# Side-chain swaps in a nanobody against a plasmid pRiA4b Orf3-like protein

The target was the plasmid pRiA4b Orf3-like domain-containing protein from Thermodesulfobacteriota.

Target sequence: MAQVIKGVFPETKKTETKKDEKAVPSYVLRVSIAFSDPLIWRRIQVPGESTLAQLHDVIQQSMGWSDSHVHQFLVGKISYEPTMKSTVIRESKRFDEHKYKLFMLEEGMQFMFTYLYGAGEGWEHEITLEEVVLPARELKHPLIIAGERACPPETVGDIHEYQALLAASENPDSTTGNRLQDLAGHPDFDPALFDLEASQKRVSVLR

Starting nanobody, numbered sequentially along the chain: QVQLQESGGGLVQAGGSLRLSCAASGNTFFQISTGWYRQAPGKEREFVAAIFFTNKKHYADSVKGRFTISRDNAKNTVYLQMNSLKPEDTAVYYCASGSPTYWGQGTQVTVSS

In silico complex, binder last:
């Protein structure tokens, strides 16, 4: 039975004054691919000054993807997108992800929020705020704290197709030639492996 | 802070129907991807059905055609309609978020032969 895991908030000092306001917190986020089993996830620490566009870049690099599909963030009923749509409707609002920094969205992030990547159903990610890290030290670039499992090859259509391929790869009666390795583009693709050091290197160059 | 609560389980004869509910509470941001899982005695928990935030639906092969997942956003509730129930559907049914960060407590479904 899986535990209920909620966001973890450190003991917070009282209010920082406006005179010290240049320092904003950083956020520890868990990013997981919805309905992956075993769970595919990353724990990252991202500066509060980062925009949602920058968070998109961090997620892409932490997963090892090529940023080749459309994406959006959903925080509550509000969509944040790389290209601003002109229409605002009552049931849904759309904003430019380049104009919203994480510290501006802290209240909304208390509730799990969503990152969608890919055409059609694509890859849905649940993002949970696990910790608000007070600004005792400036975070120069995002950190990869932990993670599990390789990211599915993005040429696979969605998580359910990936799960079917994963189950087939474990069946001793499956055909010759491993489709996962073929779709990943290398013979050494291992679904169970997460290379934290490689992921951190990709994230560190984002700046 | 999202809390999930299942209801609607019970005892039913083979061929019968039940509707399970998964009510979400805890804050105003409540449109989440929700999955149903089940665990029979002595077996691993297994996936049953999912409804994504985008309303796309997915079913395990063992229940496809018999079970239907749906959502009522006004009530913050996800439903699992279970028709043509079989004894092998007997299990504790859990709802959960997609990652699954939040789980319900479970509801027992027993299908007598």
């Amino acid at each position: 039975m899986a535990q209920v895991i909620k966001g973890v908030f450190p003991e917070t000092k009282k209010t920082e004054t406006k005179k010290d306001e240049k320092a904003v917190p950083s956020y520890v986020l868990r990013v997981s691919i919805a309905f992956s089993d075993p769970l595919i996830w990353r724990r990252i620490q991202v500066p509060g000054e980062s925009t949602l566009a920058q968070l998109h870049d961090v997620i892409q690099q932490s997963m090892g993807w090529s940023d080749s599909h459309v994406h959006q963030f959903l925080v509550g009923k509000i969509s944040y997108e790389p290209t601003m749509k002109s229409t605002v409707i009552r049931e849904s609002k759309r904003f430019d992800e380049h104009k919203y920094k994480l510290f501006m969205l802290e209240e909304g992030m208390q509730f799990m929020f969503t990152y969608l990547y890919g055409a059609g159903e694509g890859w849905e990610h649940e993002i949970t705020l696990e910790e608000v890290v007070l600004p005792a030290r400036e975070l120069k670039h995002p950190l990869i704290i932990a993670g599990e499992r390789a990211c599915p090859p993005e040429t696979v259509g969605d998580i359910h197709e990936y799960q079917a391929l994963l189950a087939a790869s474990e069946n001793p009666d499956s055909t010759t030639g491993n489709r996962l390795q073929d779709l990943a583009g290398h013979p050494d693709f291992d679904p169970a492996l997460f290379d934290l050091e490689a992921s951190q290197k990709r994230v560190s160059v984002l700046r | 802070q999202v809390q999930l609560q299942e209801s609607g389980g019970g005892l039913v004869q083979a061929g019968g129907s039940l509707r399970l509910s998964c009510a979400a509470s805890g804050n105003t941001f409540f449109q989440i991807s929700t999955g149903w899982y089940r665990q029979a005695p002595g077996k691993e928990r297994e996936f049953v059905a999912a409804i994504f935030f985008t309303n796309k639906k997915h079913y395990a092969d063992s229940v496809k055609g018999r079970f239907t997942i749906s959502r009522d956003n006004a009530k913050n509730t996800v439903y699992l309609q279970m028709n043509s129930l079989k004894p092998e559907d007997t299990a504790v049914y859990y709802c959960a978020s997609g990652s699954p960060t939040y789980w319900g407590q479970g509801t027992q479904v027993t299908v007598s032969s």

Nothing here was measured: the structures were predicted, and each effect came from comparing how a model rated the interfaces.

## S99D

The first design replaced Ser99, in the nanobody's CDR3 loop, with aspartate. The serine had rested against the target's Glu126 and hydrogen-bonded to it through the backbone. The swap was predicted to stabilize the complex, and this design became the running best.

Asp99 kept those contacts and added a salt bridge to target Arg30, a hydrogen bond to Ser32 and packing against Ser32 and Leu39. The binder also shifted, bringing its Phe47 against target His160. Placing a negative charge beside the arginine probably accounted for much of the gain.

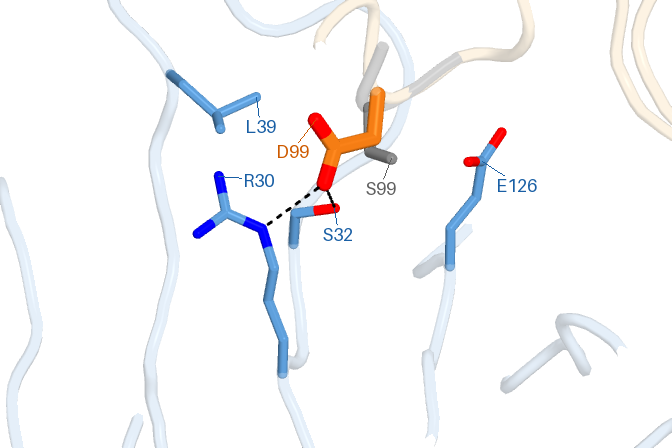
S99D, with the old side chain in gray, the new one in orange, and target residues Arg30, Ser32, Leu39 and Glu126 in blue. Only one of the repeated predictions is pictured each time, with dashes for its possible hydrogen bonds; the text goes by what most predictions agree on, which may be fewer bonds.

## K56R

Lys56 in CDR2, which lay against the target's Glu121 and formed a salt bridge with it, was changed to arginine. By the model, this design was less likely to bind than the running best, so lysine stayed.

Arg56 paired with target Asp158 as well as Glu121, but the binder moved. Its Ser97 lost a hydrogen bond to target Glu126, and its Asp99 came away from target Leu39. The losses in CDR3 may have outweighed the added charge pairing.

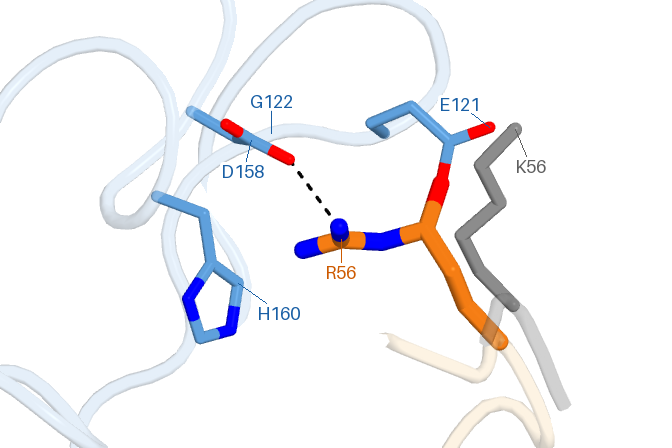
K56R beside target residues Glu121, Asp158 and His160.

## F52Y

Phe52 in CDR2 sat among the target's Phe35, Glu124, Ile159 and His160. Swapping it for tyrosine was expected to help, and the change was carried forward alongside S99D.

Tyr52 still leaned on Phe35 and Glu124, and it now hydrogen-bonded to His160. As the binder resettled, its His58 gave up a hydrogen bond to that same histidine, and the backbone of its Phe53 lost one to Glu124. Tyrosine seemed to suit this partly polar patch by offering both a ring for packing and a hydroxyl for bonding.

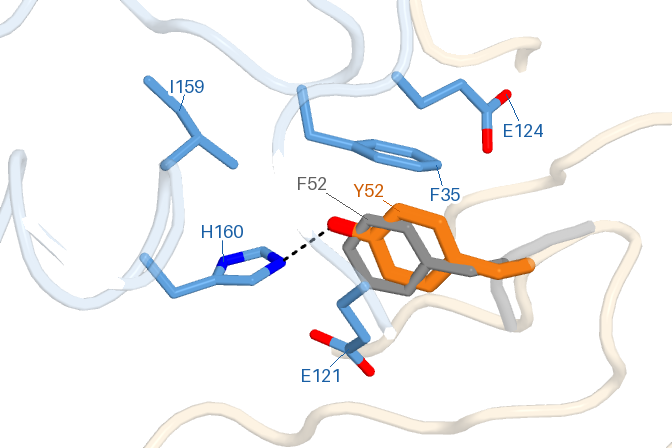
F52Y among target residues Phe35, Glu124, Ile159 and His160.

## F53V

The neighboring binder residue, Phe53, touched the target's Leu74, Thr114 and Glu124. With valine in its place, the nanobody was more likely to bind, by the model. The running best now carried S99D/F52Y/F53V.

Val53 touched only Leu74, and the binder's position changed again. The reduced contact did not itself explain the gain. One possibility is that a compact hydrophobic side chain let the loop settle more comfortably than a bulky ring had.

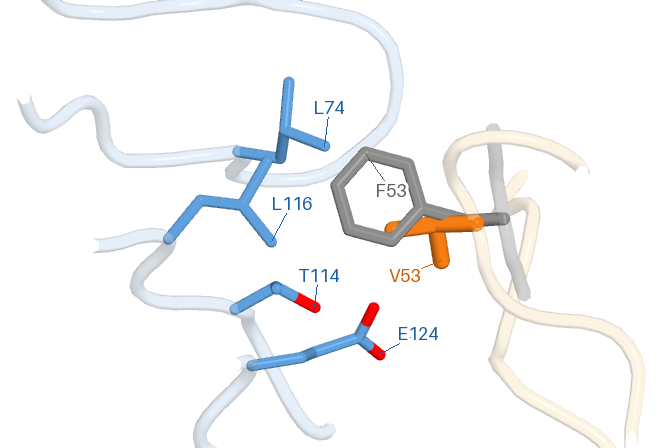
F53V with target residues Leu74, Thr114, Leu116 and Glu124.

## G35K

The binder's Gly35, at the end of CDR1, only grazed the target's Phe35. A swap to lysine was predicted to destabilize the complex severely and was dropped.

The model could no longer place the nanobody on the target with confidence, leaving no reliable contacts to interpret. A long, charged side chain probably had neither room nor a suitable partner next to the target's aromatic ring.

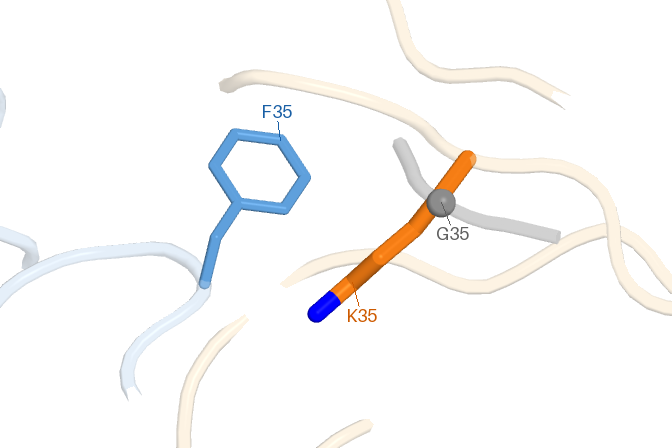
The binder's G35K swap next to the target's Phe35.

## Y52L

This design put leucine in place of the binder's Tyr52, which in the running best contacted target Phe35, Glu124 and His160 and hydrogen-bonded to the histidine. The swap was expected to hurt, and tyrosine was retained.

Leu52 reached only Phe35. Elsewhere, CDR1 gained contacts with target Gly76 and Lys77, while binder Lys56 lost the salt bridge it had by then formed with target Asp158. Neither leucine nor phenylalanine can make a side-chain hydrogen bond like tyrosine's, which may be why tyrosine outperformed both.

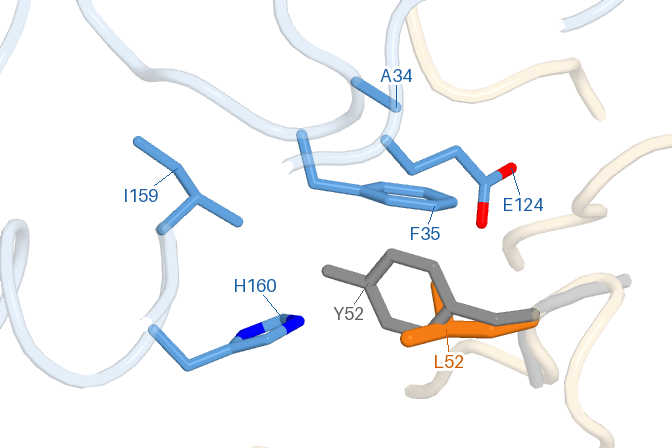
Y52L with target residues Phe35, Glu124, Ile159 and His160.

## T34M

Thr34 in CDR1 made only glancing contact with the target's Phe35. Methionine at this position left the nanobody less likely to bind, by the model, and the running best stood.

Met34 was no more engaged with Phe35 than threonine had been. The binder shifted, its Tyr102 meeting target Met112 and its Ser97 losing the hydrogen bond to target Glu126. The cost was probably indirect, with the longer side chain disturbing how the loops sat.

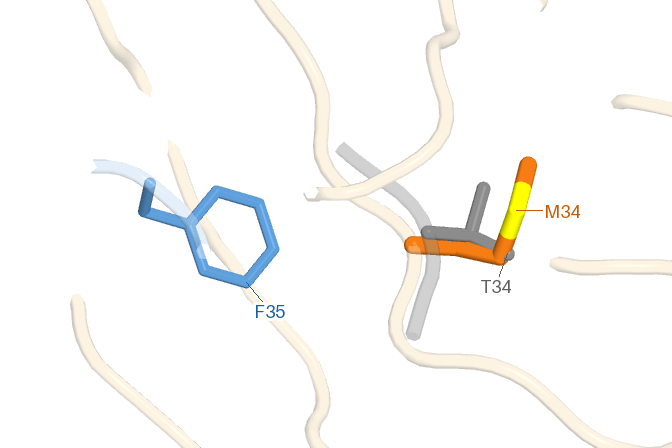
T34M near target residue Phe35.

## I32R

Ile32 in CDR1, which lay against the target's Met112, became arginine. The model found the design about as likely to bind as the running best, so the swap was not adopted.

Arg32 preserved the Met112 contact and, with some movement of the binder, hydrogen-bonded to the backbone of target Phe111. Its hydrocarbon stem may have stood in for isoleucine, while the new bond only repaid the cost of drawing a charged group out of water.

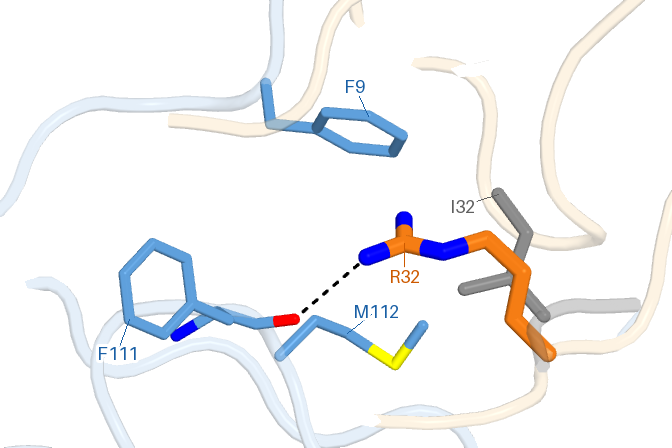
I32R with target residues Phe9, Phe111 and Met112.

## H58Y

His58 in CDR2 rested on the target's His160. Exchanging it for tyrosine was expected neither to help nor to hurt, and histidine remained.

Tyr58 rested on the same residue and added nothing new. Either flat ring appeared able to supply this contact.

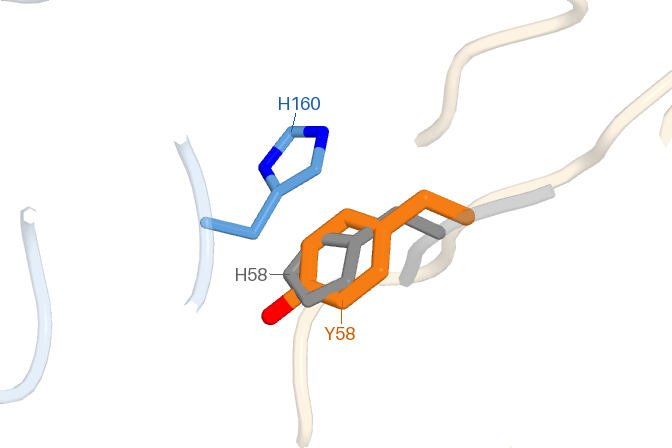
H58Y beside target residue His160.

## S33T

Ser33 in CDR1 touched the target's Phe35 and hydrogen-bonded to its Glu124. Threonine, which adds just a methyl group, was predicted to destabilize the complex and was not kept.

Thr33 held both interactions and also pressed against Glu124, but the binder moved. Its Lys56 lost the salt bridge to target Asp158, and its Ser97 and Asp99 lost hydrogen bonds to target Glu126 and Ser32, respectively. Even a little extra bulk here seemed enough to unsettle distant contacts.

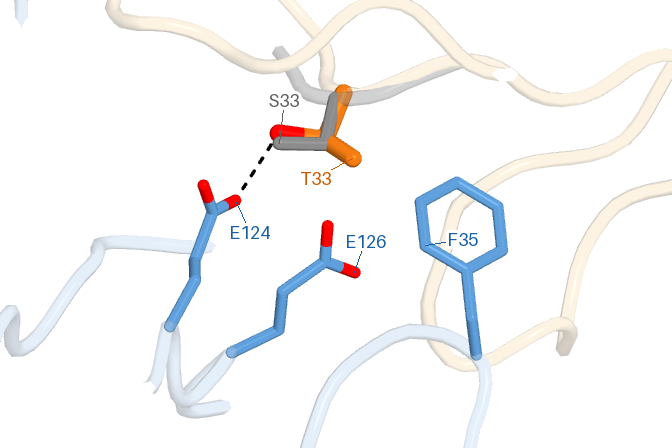
S33T with target residues Phe35, Glu124 and Glu126.

## V53I

The binder's Val53, in contact with target Leu74, was lengthened to isoleucine. Predicted stability was essentially unchanged, and the running best kept valine.

Despite a shift in the binder's position, Ile53 also touched just Leu74. The site apparently accepted either branched aliphatic side chain, whereas phenylalanine had fared worse than valine.

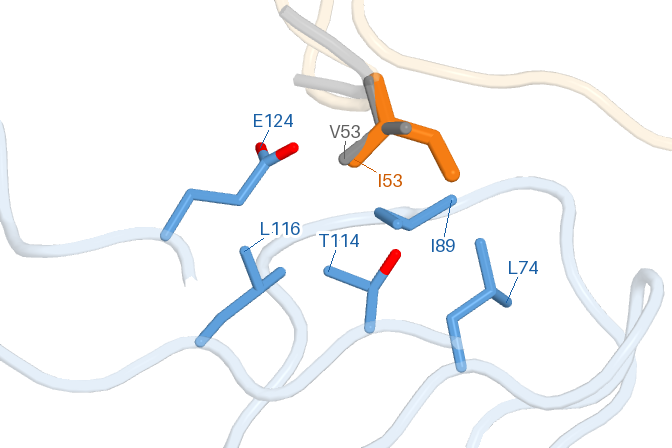
V53I with target residues Leu74, Ile89, Thr114, Leu116 and Glu124.

## D99Y

Here tyrosine replaced the binder's Asp99, which formed the salt bridge to target Arg30, hydrogen-bonded to Ser32 and Glu126, and touched Leu39. The model judged this design less likely to bind, so aspartate stayed.

Tyr99 spread across all of those residues and kept the backbone bond to Glu126. However, it offered Arg30 a hydrogen bond in place of a salt bridge and no longer bonded to Ser32. Binder Ser97 also lost its bond to Glu126. Together with the earlier serine result, this suggested that charge mattered more here than surface coverage.

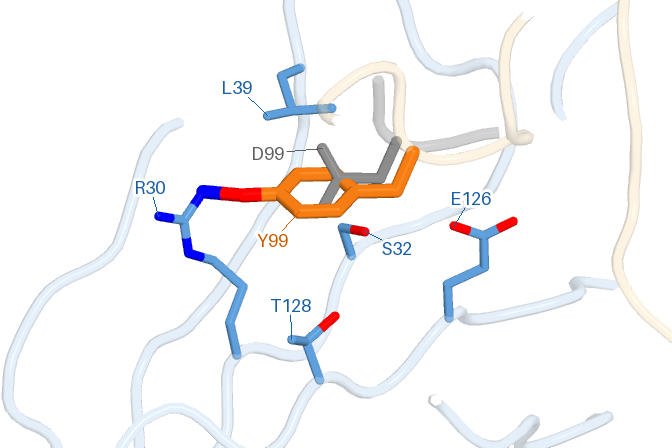
D99Y with target residues Arg30, Ser32, Leu39 and Glu126.

## G98Y

Gly98 in CDR3 used its backbone to hydrogen-bond to the target's Glu126 and to the backbone of target Phe35. Putting tyrosine there was expected to hurt badly, and the design was set aside.

Tyr98 lay against target Ala34, Met112 and Glu126, but the glycine's backbone bonds were gone. The displaced binder picked up some contacts elsewhere while losing polar ones made by its Lys56, Ser97 and Asp99. Having no side chain probably allowed glycine to bring the two backbones close together.

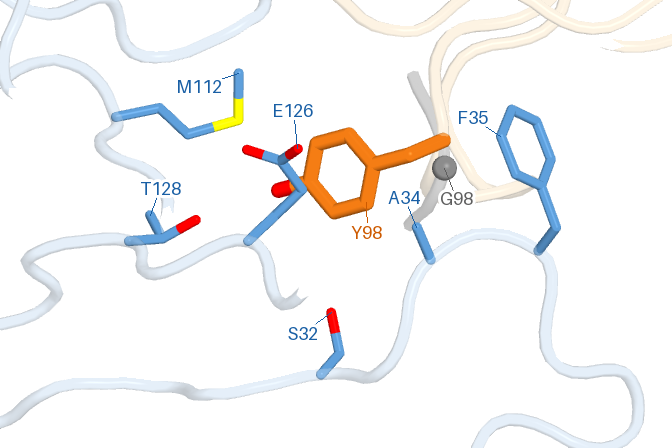
G98Y among target residues Ala34, Phe35, Met112 and Glu126.

## T101S

Thr101 in CDR3, which scarcely reached the target's Gly7, was trimmed to serine. This made no appreciable difference to predicted binding, and threonine was left in place.

Ser101 merely brushed target Arg30. With neither residue much involved in the interface, the missing methyl group probably had little to contribute.

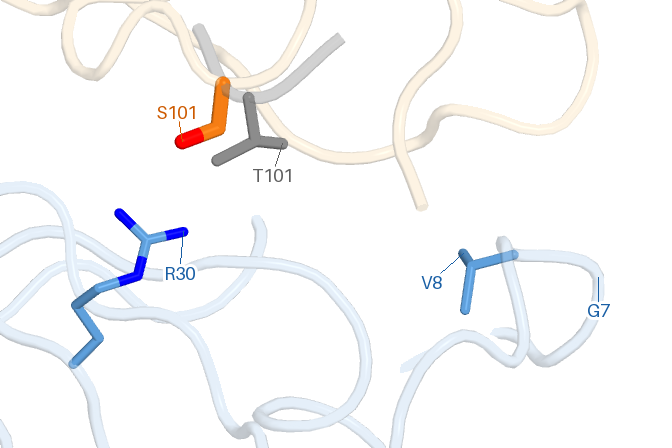
T101S near target residues Gly7, Val8 and Arg30.

## T101R

The same binder residue, Thr101, with its faint contact to target Gly7, was next changed to arginine. The swap was predicted to destabilize the complex sharply and was discarded.

Arg101 hydrogen-bonded to the backbone of target Ser36, and the binder was repositioned. Its Ser97 and Gly98 both lost their bonds to target Glu126, while its Lys56 traded the salt bridge with target Asp158 for a bond to the backbone of Glu121. A position that tolerated either small residue seemed unable to take a long, charged one without dislodging CDR3.

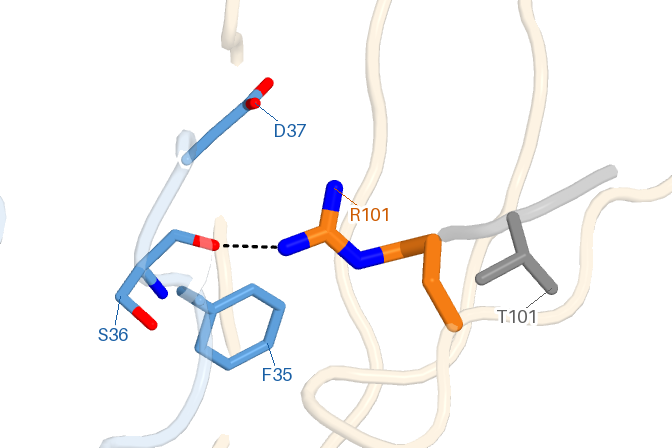
T101R with target residues Phe35, Ser36 and Asp37, the old binder overlaid on the new pose.

## S33N

Asparagine took the place of the binder's Ser33, which sat against target Phe35 and bonded to Glu124. By the model, binding became less likely, and serine was kept.

Asn33 still touched Phe35 but bonded to target Glu126 instead, and binder Ser97 lost its own bond to that glutamate. New contacts from the binder's Thr54, Thr101 and Tyr102 did not make up the difference. Like threonine, asparagine may have been too large to leave the surrounding hydrogen bonds intact.

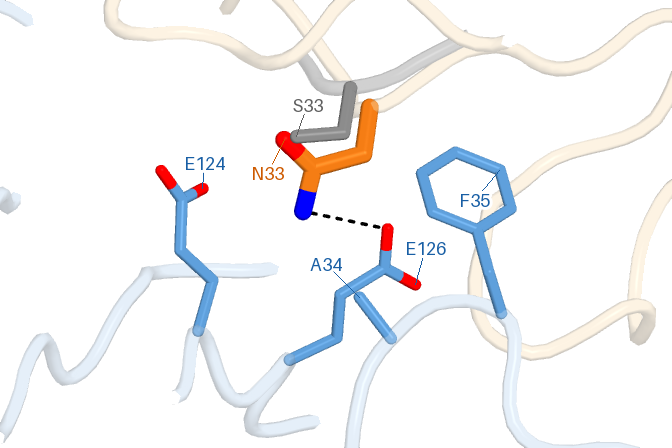
S33N with target residues Ala34, Phe35, Glu124 and Glu126.

## F30Y

Phe30 in CDR1 lay against the target's Gly76 and Phe111. A swap to tyrosine was expected to be roughly neutral, and the running best did not change.

Tyr30 left those partners and only skimmed target Lys77. That this cost so little suggested the original packing was not essential.

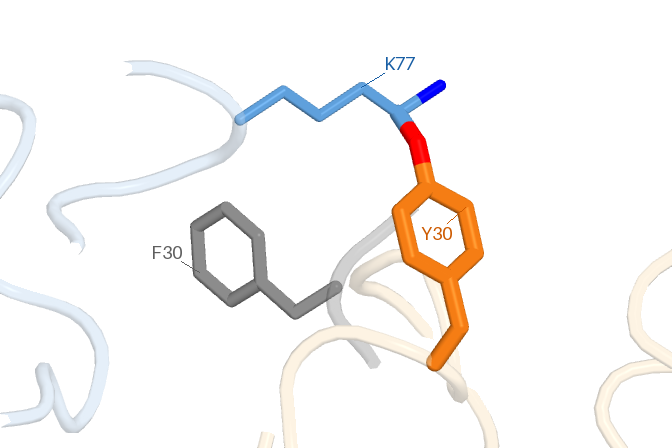
F30Y near target residue Lys77, with the old binder superimposed on the new pose.

## The final design: F52Y/F53V/S99D

The best design overall carried F52Y/F53V/S99D. By the model, it was far more likely to bind than the starting nanobody, and its interface was predicted with confidence.

Final sequence: QVQLQESGGGLVQAGGSLRLSCAASGNTFFQISTGWYRQAPGKEREFVAAIYVTNKKHYADSVKGRFTISRDNAKNTVYLQMNSLKPEDTAVYYCASGDPTYWGQGTQVTVSS

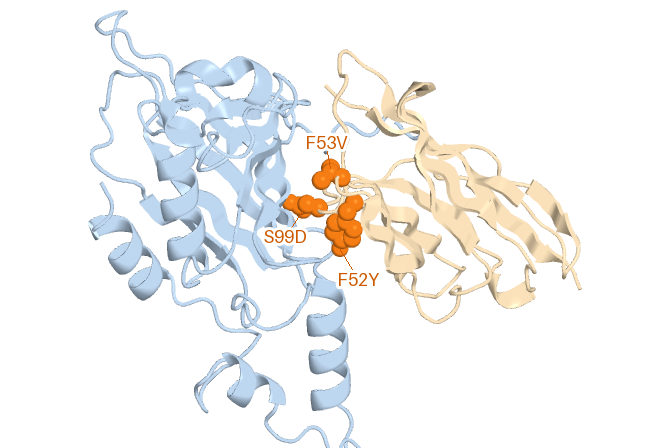
The whole final complex, with the target in pale blue, the binder in pale orange and the F52Y/F53V/S99D side chains as orange spheres.

## What this target wants from a binder

The predictions favored a CDR3 held close to the target. That meant aspartate at binder position 99 to pair with target Arg30, and glycine at 98 to meet the backbone of target Phe35. The hydrogen bond from binder Ser97 to target Glu126 also looked worth protecting: Ser97 was never swapped, but every design that lost the bond fared worse.

Around the target's Phe35, Glu124 and His160, the model preferred a ring that could hydrogen-bond at binder position 52 and a small serine at 33. It favored valine or isoleucine at 53, facing target Leu74, and lysine over arginine at 56, near target Glu121 and Asp158. Binder positions 30, 32 and 58 each tolerated the one alternative tried.

The predictions argued against extra bulk at binder positions 33 and 34, and most strongly against the large side chains tried at 35, 98 and 101. Larger residues often made new contacts at the expense of existing ones, so the model favored a close chemical match that left the CDR3 hydrogen bonds in place.